The target is a DUF1844 domain-containing protein from a Myxococcales bacterium.

Target sequence: MTDQSKTKKSEGSSIDFSGFVLSLAQSAAIDLGDAPHKDTGKVERDLPQAKQTIDILHLLRAKTQGNLDGDETRLLDGLLYQLQISFVEAQQLKK

Starting nanobody, numbered sequentially rather than by an antibody scheme: QVQLVESGGGSVQAGGSLRLSCAASGNTSRVYTMGWFRQGPGKEREGVASILTGYDKTYYTDSVKGRFTISQDNAKNTIYLQMNSLKPEDTAMYFCAGSRYFNYPLISESDAAYWGRGTQVTVSS

Computed backbone of the complex, before any changes:
């Protein structure tokens, strides 16, 4: 009896939880000025929008508590930590 | 800005192993995805393996799964590609690349802002 099912969790669908939260983190990072907008090629900050996206990630963290595997938990927590640091840095930039 | 320097390429017999290194220098704080591309003779460049640098999340193209391992040493700003059970079809120029985006599952060629010069890997039968 072979146990084949446990090794295939990370493949097979068009989106998984890690991909979903990474797409949200990407949108926040762009709005924080950490990378250019892909459609314009320009770095433009939108801190209210970045905050909203970070708040969505916090909501997901709360609603998924107890339902994520260790890798998913580490990713989401790490993304929130990094985005908070970037948010503080972006708030402190002067023009 | 960010400079990427590969090393570790060479010639090896089929079934052999090589370890590639890519040292990053400069302002690496917003390089969120790093990875390896390869381009074989007469082929388009393709993504091979990627790592989200802060999260130890790794991904591989199907043809190298179980044979190649990407890893990082954050203290040295270096990523590695351990290549085992090498096949002649793995013969290619291997490029290190870095992105300011969270690329998933593999690093995106169009998003990669930083590139090394490449290191040749030749696998003879």
């Amino acid at each position: 009896m072979t146990d084949q099912s446990k090794t295939k969790k990370s493949e097979g669908s068009s989106i998984d939880f890690s991909g979903f939260v990474l797409s949200l983190a990407q949108s926040a990072a762009i709005d924080l000025g950490d990378a250019p907008h892909k459609d314009t090629g320009k770095v433009e900050r939108d801190l209210p929008q970045a905050k909203q996206t970070i708040d969505i990630l916090h909501l997901l963290r709360a609603k998924t508590q107890g339902n994520l595997d260790g890798d998913e938990t580490r990713l989401l927590d790490g993304l929130l930590y990094q985005l908070q640091i970037s948010f503080v840095e972006a708030q402190q930039l002067k023009k | 800005q960010v400079q990427l320097v590969e090393s570790g390429g060479g010639s090896v017999q089929a079934g052999g192993s090589l370890r590639l290194s890519c040292a990053a220098s400069g302002n690496t704080s917003r390089v969120y995805t790093m990875g390896w591309f390869r381009q074989g003779p007469g082929k388009e460049r393709e993504g091979v393996a990627s790592i989200l640098t802060g999260y130890d999340k790794t991904y591989y193209t199907d043809s190298v799964k179980g044979r190649f391992t990407i890893s990082q040493d954050n203290a040295k700003n270096t990523i590695y590609l351990q290549m085992n059970s090498l096949k002649p079809e793995d013969t290619a120029m291997y490029f290190c690349a870095g992105s300011r985006y969270f690329n998933y599952p593999l690093i995106s060629e169009s998003d990669a802002a930083y590139w090394g010069r490449g290191t040749q890997v030749t696998v003879s039968s």

All structures and binding effects here are computational predictions, and none comes from an experiment.

## Candidate 1

The first candidate makes the replacements K57→I + P105→G in the nanobody. K57, in CDR2, only grazes target D71, and P105, in CDR3, has no lasting contact.

Computed binding goes up, making this the current lead. I57 rests against target L75, while G105 makes no steady contact. Elsewhere, binder Y55 and F102 gain contacts and Y104 loses target S18. A hydrophobic side chain plausibly suits L75 better than lysine, though the glycine may contribute too.

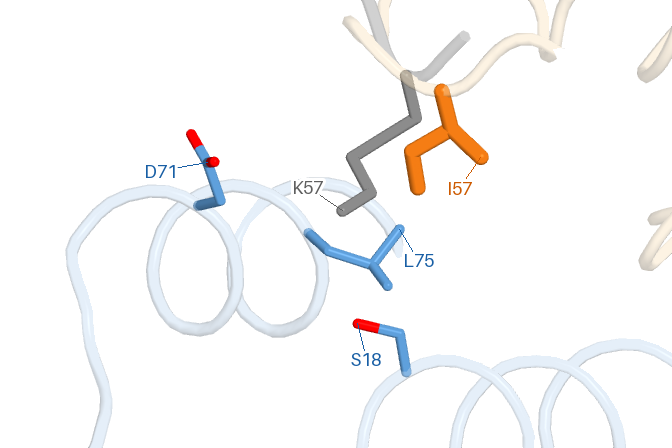
K57→I, with the old side chain gray, the new one orange, and target S18, D71 and L75 blue. Throughout, dashed lines are the polar contacts of just the one model drawn; the discussion ignores those that don't recur across predictions.

## Candidate 2

Next comes Y55→F + L106→G. In CDR2, Y55 lies on target helix residues L75, G78 and L79, hydrogen-bonding to Q82 and the backbone of G78 and L79. Binder L106 has no steady partner.

The result is a predicted gain, and both replacements join the current lead. F55 keeps the packing without the hydrogen bonds, and G106 stays unengaged. This patch seems to need mainly a nonpolar surface, although either replacement could account for the gain.

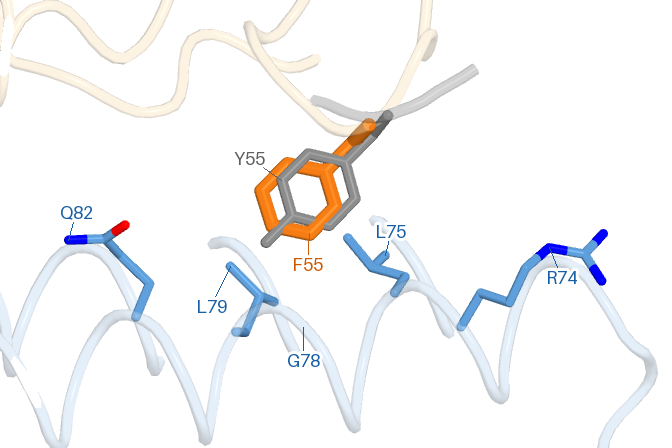
Y55→F beside target L75, G78, L79 and Q82.

## Candidate 3

Y101→A + F102→L changes two CDR3 rings. Y101 touches target Q26, I30, A35 and K38 and hydrogen-bonds to the P36 backbone. F102 sits against target L22, A25, Q26 and L79, its backbone bonded to Q26.

Computed binding goes down sharply. No reliable pose emerges, so there are no new contacts to read, but the smaller side chains probably leave too much surface uncovered.

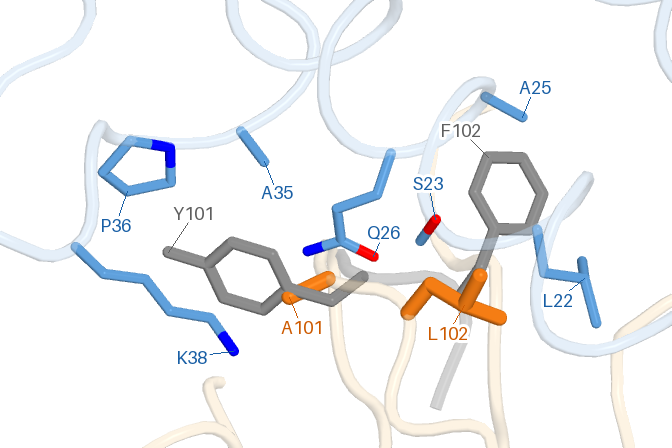
Y101→A + F102→L, laid onto the earlier pose, near target L22, Q26 and P36.

## Candidate 4

Y101→H + Y104→F alters the tyrosine at the target's A35–K38 loop and another in CDR3. Y104 contacts target S18, G19 and L22 and hydrogen-bonds to D16.

The pair is predicted to diminish binding greatly. The nanobody docks differently, with H101 just brushing target Q82 and F104 moving onto target A25, Q26, A29 and L79. The two tyrosines may help fix the original orientation.

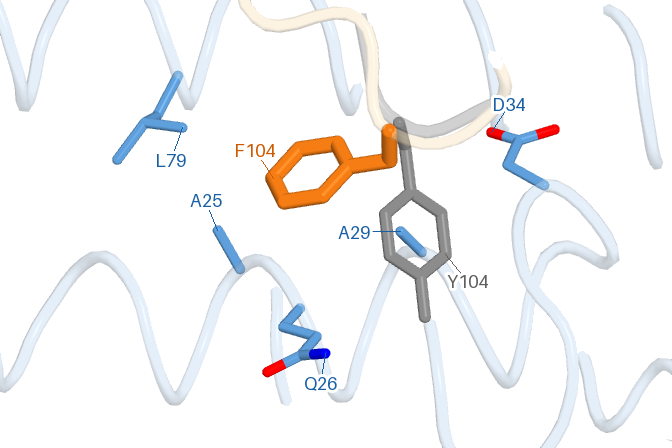
Y104→F, with the old binder laid onto the new pose, near target A25, Q26, A29 and L79.

## Candidate 5

The replacements are L52→I + R100→E. L52, in CDR2, leans on target L22. R100, in CDR3, contacts target A35 and P36 and hydrogen-bonds to the D34 backbone.

Computed binding is essentially unchanged, so the current lead stays. I52 still meets target L22 and E100 meets target P36, though binder R30 and Y32 lose their bonds to target D34. Tolerance of a charge reversal suggests that position 100 need not be positive.

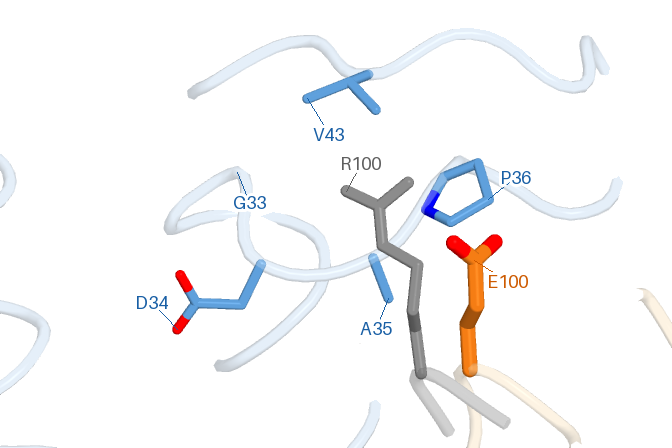
R100→E beside target D34, A35 and P36.

## Candidate 6

This candidate combines R30→T + F55→Y + I57→A + D111→R. R30, in CDR1, forms salt bridges with target D34 and E89, and D111, in CDR3, forms one with target K38. F55 and I57 cover the patch around target L75.

A large predicted loss follows, with no dependable pose. Removing salt bridges, placing arginine near a lysine and shrinking a hydrophobic contact could each be responsible.

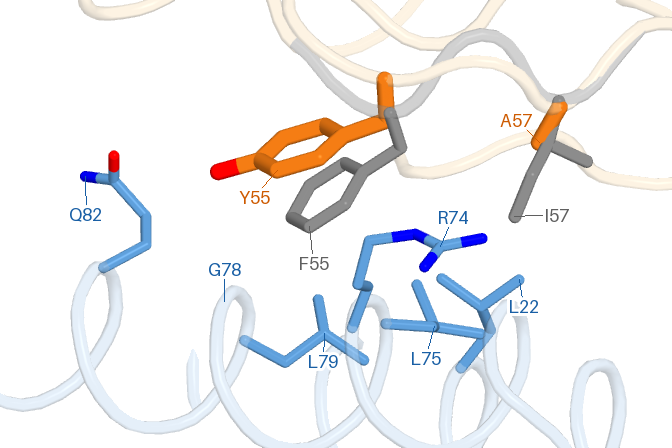
F55→Y + I57→A, laid onto the earlier pose, near target L75, G78 and L79.

## Candidate 7

Y101→L + F102→L puts leucines in place of the two rings that meet target Q26 and its surroundings.

Computed binding goes down steeply, and the complex has no well-defined arrangement. Leucine preserves hydrophobicity, so ring shape or the tyrosine's hydrogen bond may be what is missing.

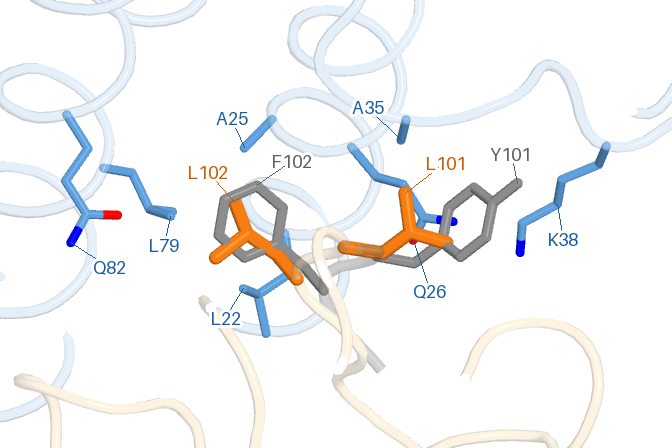
Y101→L + F102→L with target L22, Q26, A35 and L79.

## Candidate 8

In L52→V + F102→D + Y104→V + D111→W, the first three original residues all touch target L22, while D111 pairs with target K38.

The predicted loss is large. In a different pose, V52 and V104 still reach target L22, but D102 moves to target S13, S14 and I15, and W111 has no stable partner. One likely problem among several is that aspartate suits the largely nonpolar site of F102 poorly.

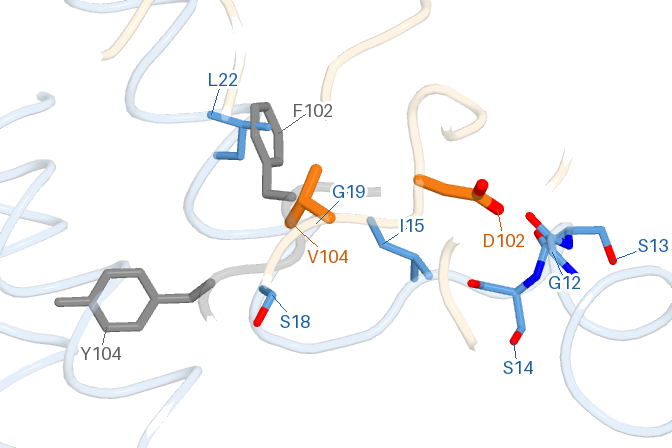
F102→D + Y104→V, with the old binder laid onto the new pose, near target S14, I15, S18 and L22.

## Candidate 9

Y101→I + F102→L exchanges the rings lying against target I30 and L22, respectively, for branched side chains.

This is predicted to diminish binding severely, and no trustworthy pose is found. As in candidates 3 and 7, aliphatic groups appear unable to stand in for the aromatic pair.

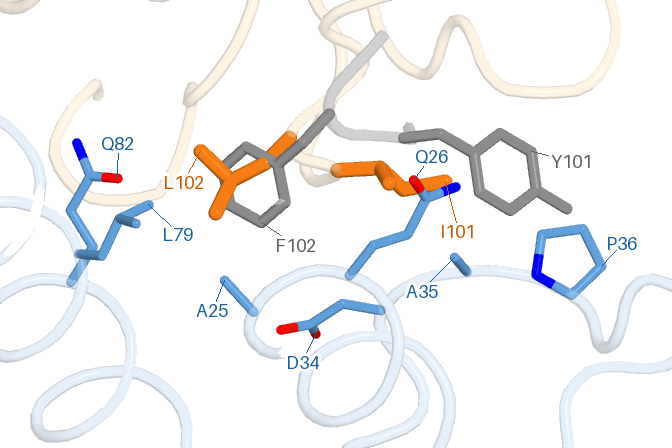
Y101→I + F102→L with target A25, Q26, A35 and L79.

## Candidate 10

R100→G + Y101→E changes neighbors that both contact target A35 and hydrogen-bond to the backbone of its loop.

Computed binding goes far down. G100 hardly reaches the target. E101 contacts target Q26 and A35 but gives up I30, K38 and the P36 bond, and its new hydrogen bond to Q26 apparently cannot compensate. Glycine may also loosen CDR3.

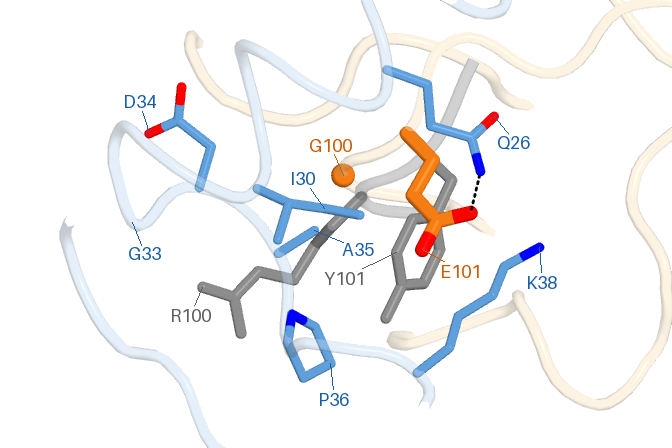
R100→G + Y101→E near target Q26, I30, A35 and P36.

## Candidate 11

R30→E + Y104→H replaces the arginine bridging target D34 and E89 and the tyrosine bonded to target D16.

The outcome is a heavy predicted loss. E30 has no steady contact, as might be expected of an acid facing acids. H104 retains only target L22, losing D16, S18 and G19. Either replacement could be costly.

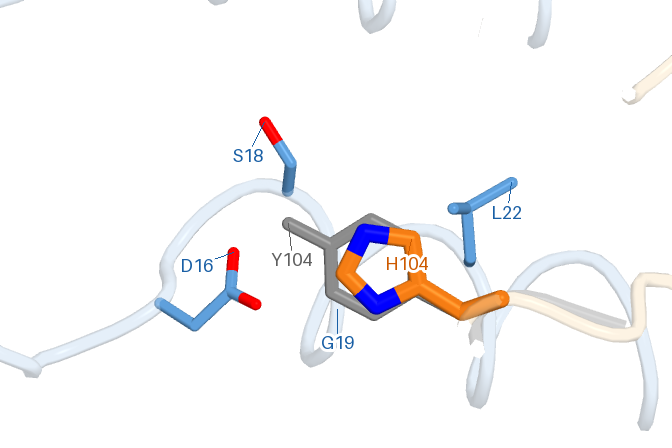
Y104→H beside target D16, S18, G19 and L22.

## Candidate 12

With R30→K + F102→E, the contacts in play are the R30 salt bridges and the packing of F102 against target L22, A25, Q26 and L79.

Computed binding goes down markedly. K30 preserves both salt bridges, whereas E102 holds only target L22. That points to the charged residue at 102 as the likelier cause.

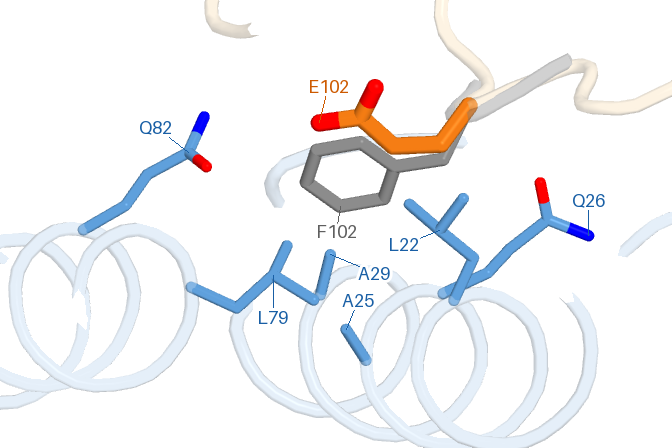
F102→E among target L22, A25, Q26 and L79.

## Candidate 13

L52→Y + Y104→F changes two residues that touch target L22, the second of which also bonds to target D16.

A large predicted loss results. Y52 keeps its L22 contact, but F104 touches only target G19. The hydroxyl of Y104 may hold its ring in place, or the bulkier Y52 may crowd it.

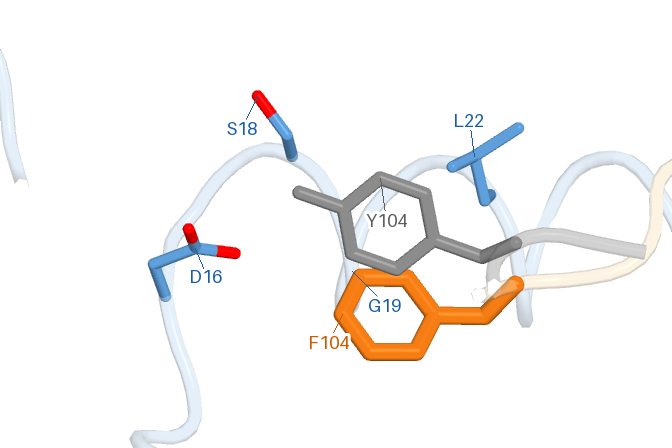
Y104→F with target D16, S18, G19 and L22.

## Candidate 14

The next pair is Y32→F + Y101→L. Y32, in CDR1, hydrogen-bonds to target D34 and touches Q82, while Y101 spans target Q26, I30 and the A35–K38 loop.

These replacements are predicted to diminish binding strongly. F32 only skims its former partners. L101 keeps target Q26, I30 and A35 but loses K38 and the P36 bond. Nonpolar contact alone seems insufficient at one or both positions.

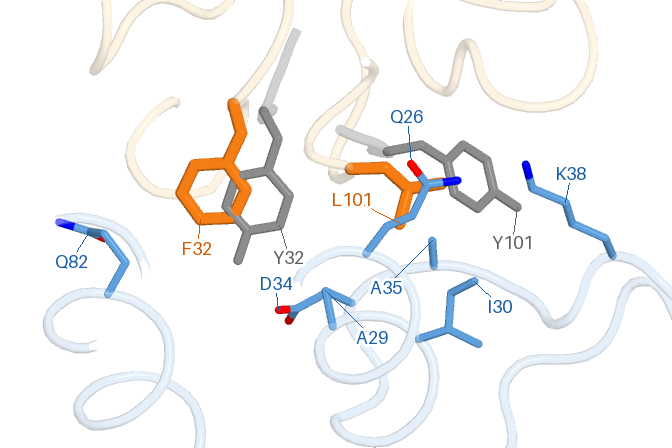
Y32→F + Y101→L near target Q26, I30, D34 and Q82.

## Candidate 15

This candidate carries V31→I + Y32→R + Y101→G + Y104→L. V31 has no regular contact, and the three tyrosines hydrogen-bond to target D34, P36 and D16, respectively.

Computed binding goes down a long way. I31 stays unengaged, G101 scarcely touches the target, and L104 loses the D16 bond. R32 does form a salt bridge with target D34 and a hydrogen bond with S86, but the missing CDR3 rings probably outweigh these.

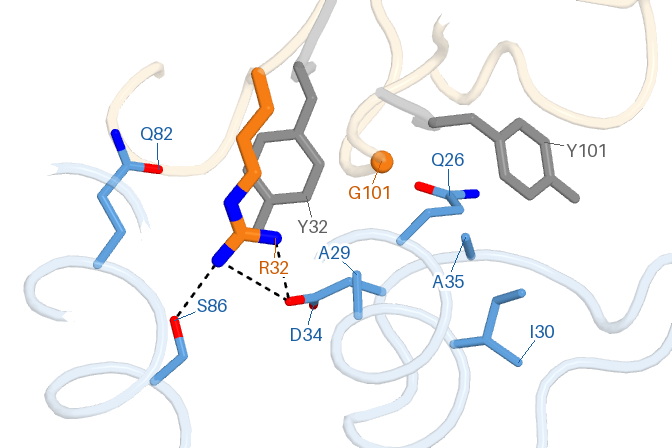
Y32→R + Y101→G near target Q26, D34, A35 and S86.

## Candidate 16

R30→K + Y32→R + F102→Y + N103→E spans CDR1 and CDR3. R30 and Y32 both engage target D34, F102 lies against target L22, A25, Q26 and L79, and N103 has no steady contact.

The combination is predicted to boost binding and becomes the current lead. K30 keeps the salt bridge to target E89, while R32 takes over the one to target D34 and bonds to S86. Y102 preserves the ring's packing and adds a hydrogen bond to target Q82, which binder F55 now also touches. E103 finds no partner. Adding polar bonds while keeping the rings plausibly explains the gain, though no single replacement can be credited.

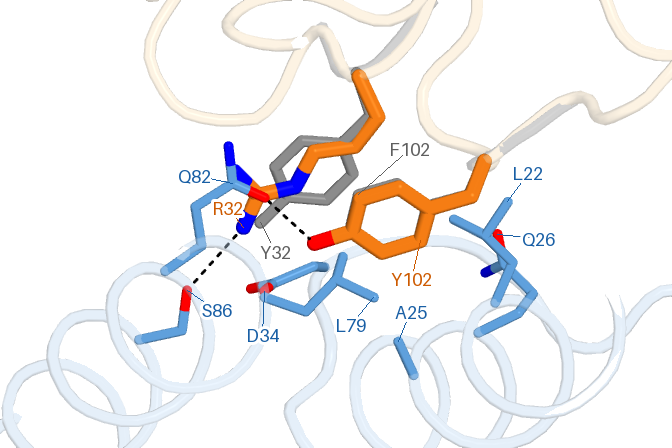
Y32→R + F102→Y with target L22, D34, Q82 and S86.

## Candidate 17

Y101→F + Y102→A removes the hydroxyl from the residue bonded to target P36, and the ring that reaches target L22, L79 and Q82.

Computed binding goes down sharply, and the pose changes. F101 touches only target A35 and P36, while A102 is left with backbone hydrogen bonds to target Q26 and D34. Those bonds seem a poor substitute for side-chain packing.

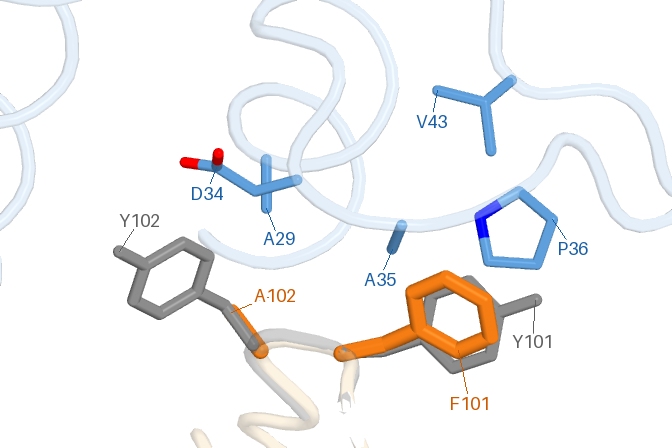
Y101→F + Y102→A, with the old binder laid onto the new pose, near target D34, A35 and P36.

## Candidate 18

Here the replacements are R32→N + L52→Q + Y59→R + D111→S. R32 and D111 form salt bridges with target D34 and K38, respectively. L52 touches target L22, and Y59, in CDR2, has no stable contact.

The predicted loss is large. The pose shifts, Q52 only brushes target L22, and the other three new residues make no lasting contact. Losing the charge pairs together with a hydrophobic contact is the likely reason.

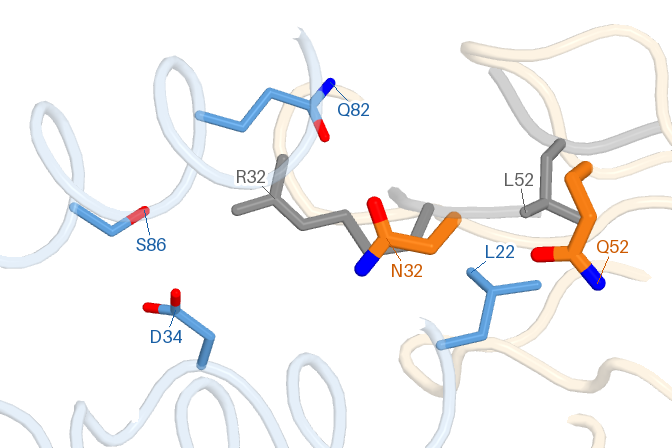
R32→N + L52→Q near target L22, D34, Q82 and S86.

## What this target wants

Candidate 16 is the best design overall, with a large predicted gain over the start. It carries R30→K + Y32→R + Y55→F + K57→I + F102→Y + N103→E + P105→G + L106→G.

Final sequence: QVQLVESGGGSVQAGGSLRLSCAASGNTSKVRTMGWFRQGPGKEREGVASILTGFDITYYTDSVKGRFTISQDNAKNTIYLQMNSLKPEDTAMYFCAGSRYYEYGGISESDAAYWGRGTQVTVSS

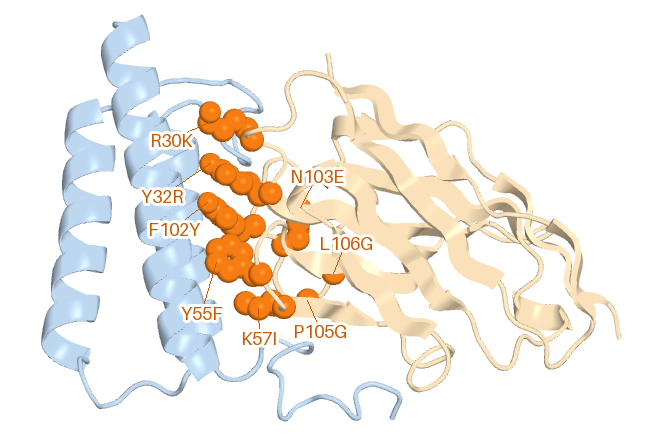
The final complex, with the target pale blue, the binder pale orange, and side chains that differ from the start as orange spheres.

The predictions favor three aromatic residues in the binder's CDR3. Y101 covers target Q26, I30 and the A35–K38 loop, bonding to its backbone. Position 102 takes phenylalanine or tyrosine against target L22, A25 and L79, with tyrosine also bonding to Q82. Y104 lies over target S18, G19 and L22 and bonds to D16.

Around this core, they favor hydrophobic CDR2 residues: leucine or isoleucine at 52 for target L22, and F55 and I57 for the target helix around L75. They also favor complementary charges, with basic residues at binder 30 and 32 facing target E89 and D34, and an acid at binder 111 facing target K38.

Because every candidate combines replacements, rules for single positions remain inferences. With that caution, the predictions argue against replacing binder Y101 or Y104, putting a small or acidic residue at 102, or stripping away the flanking salt bridges.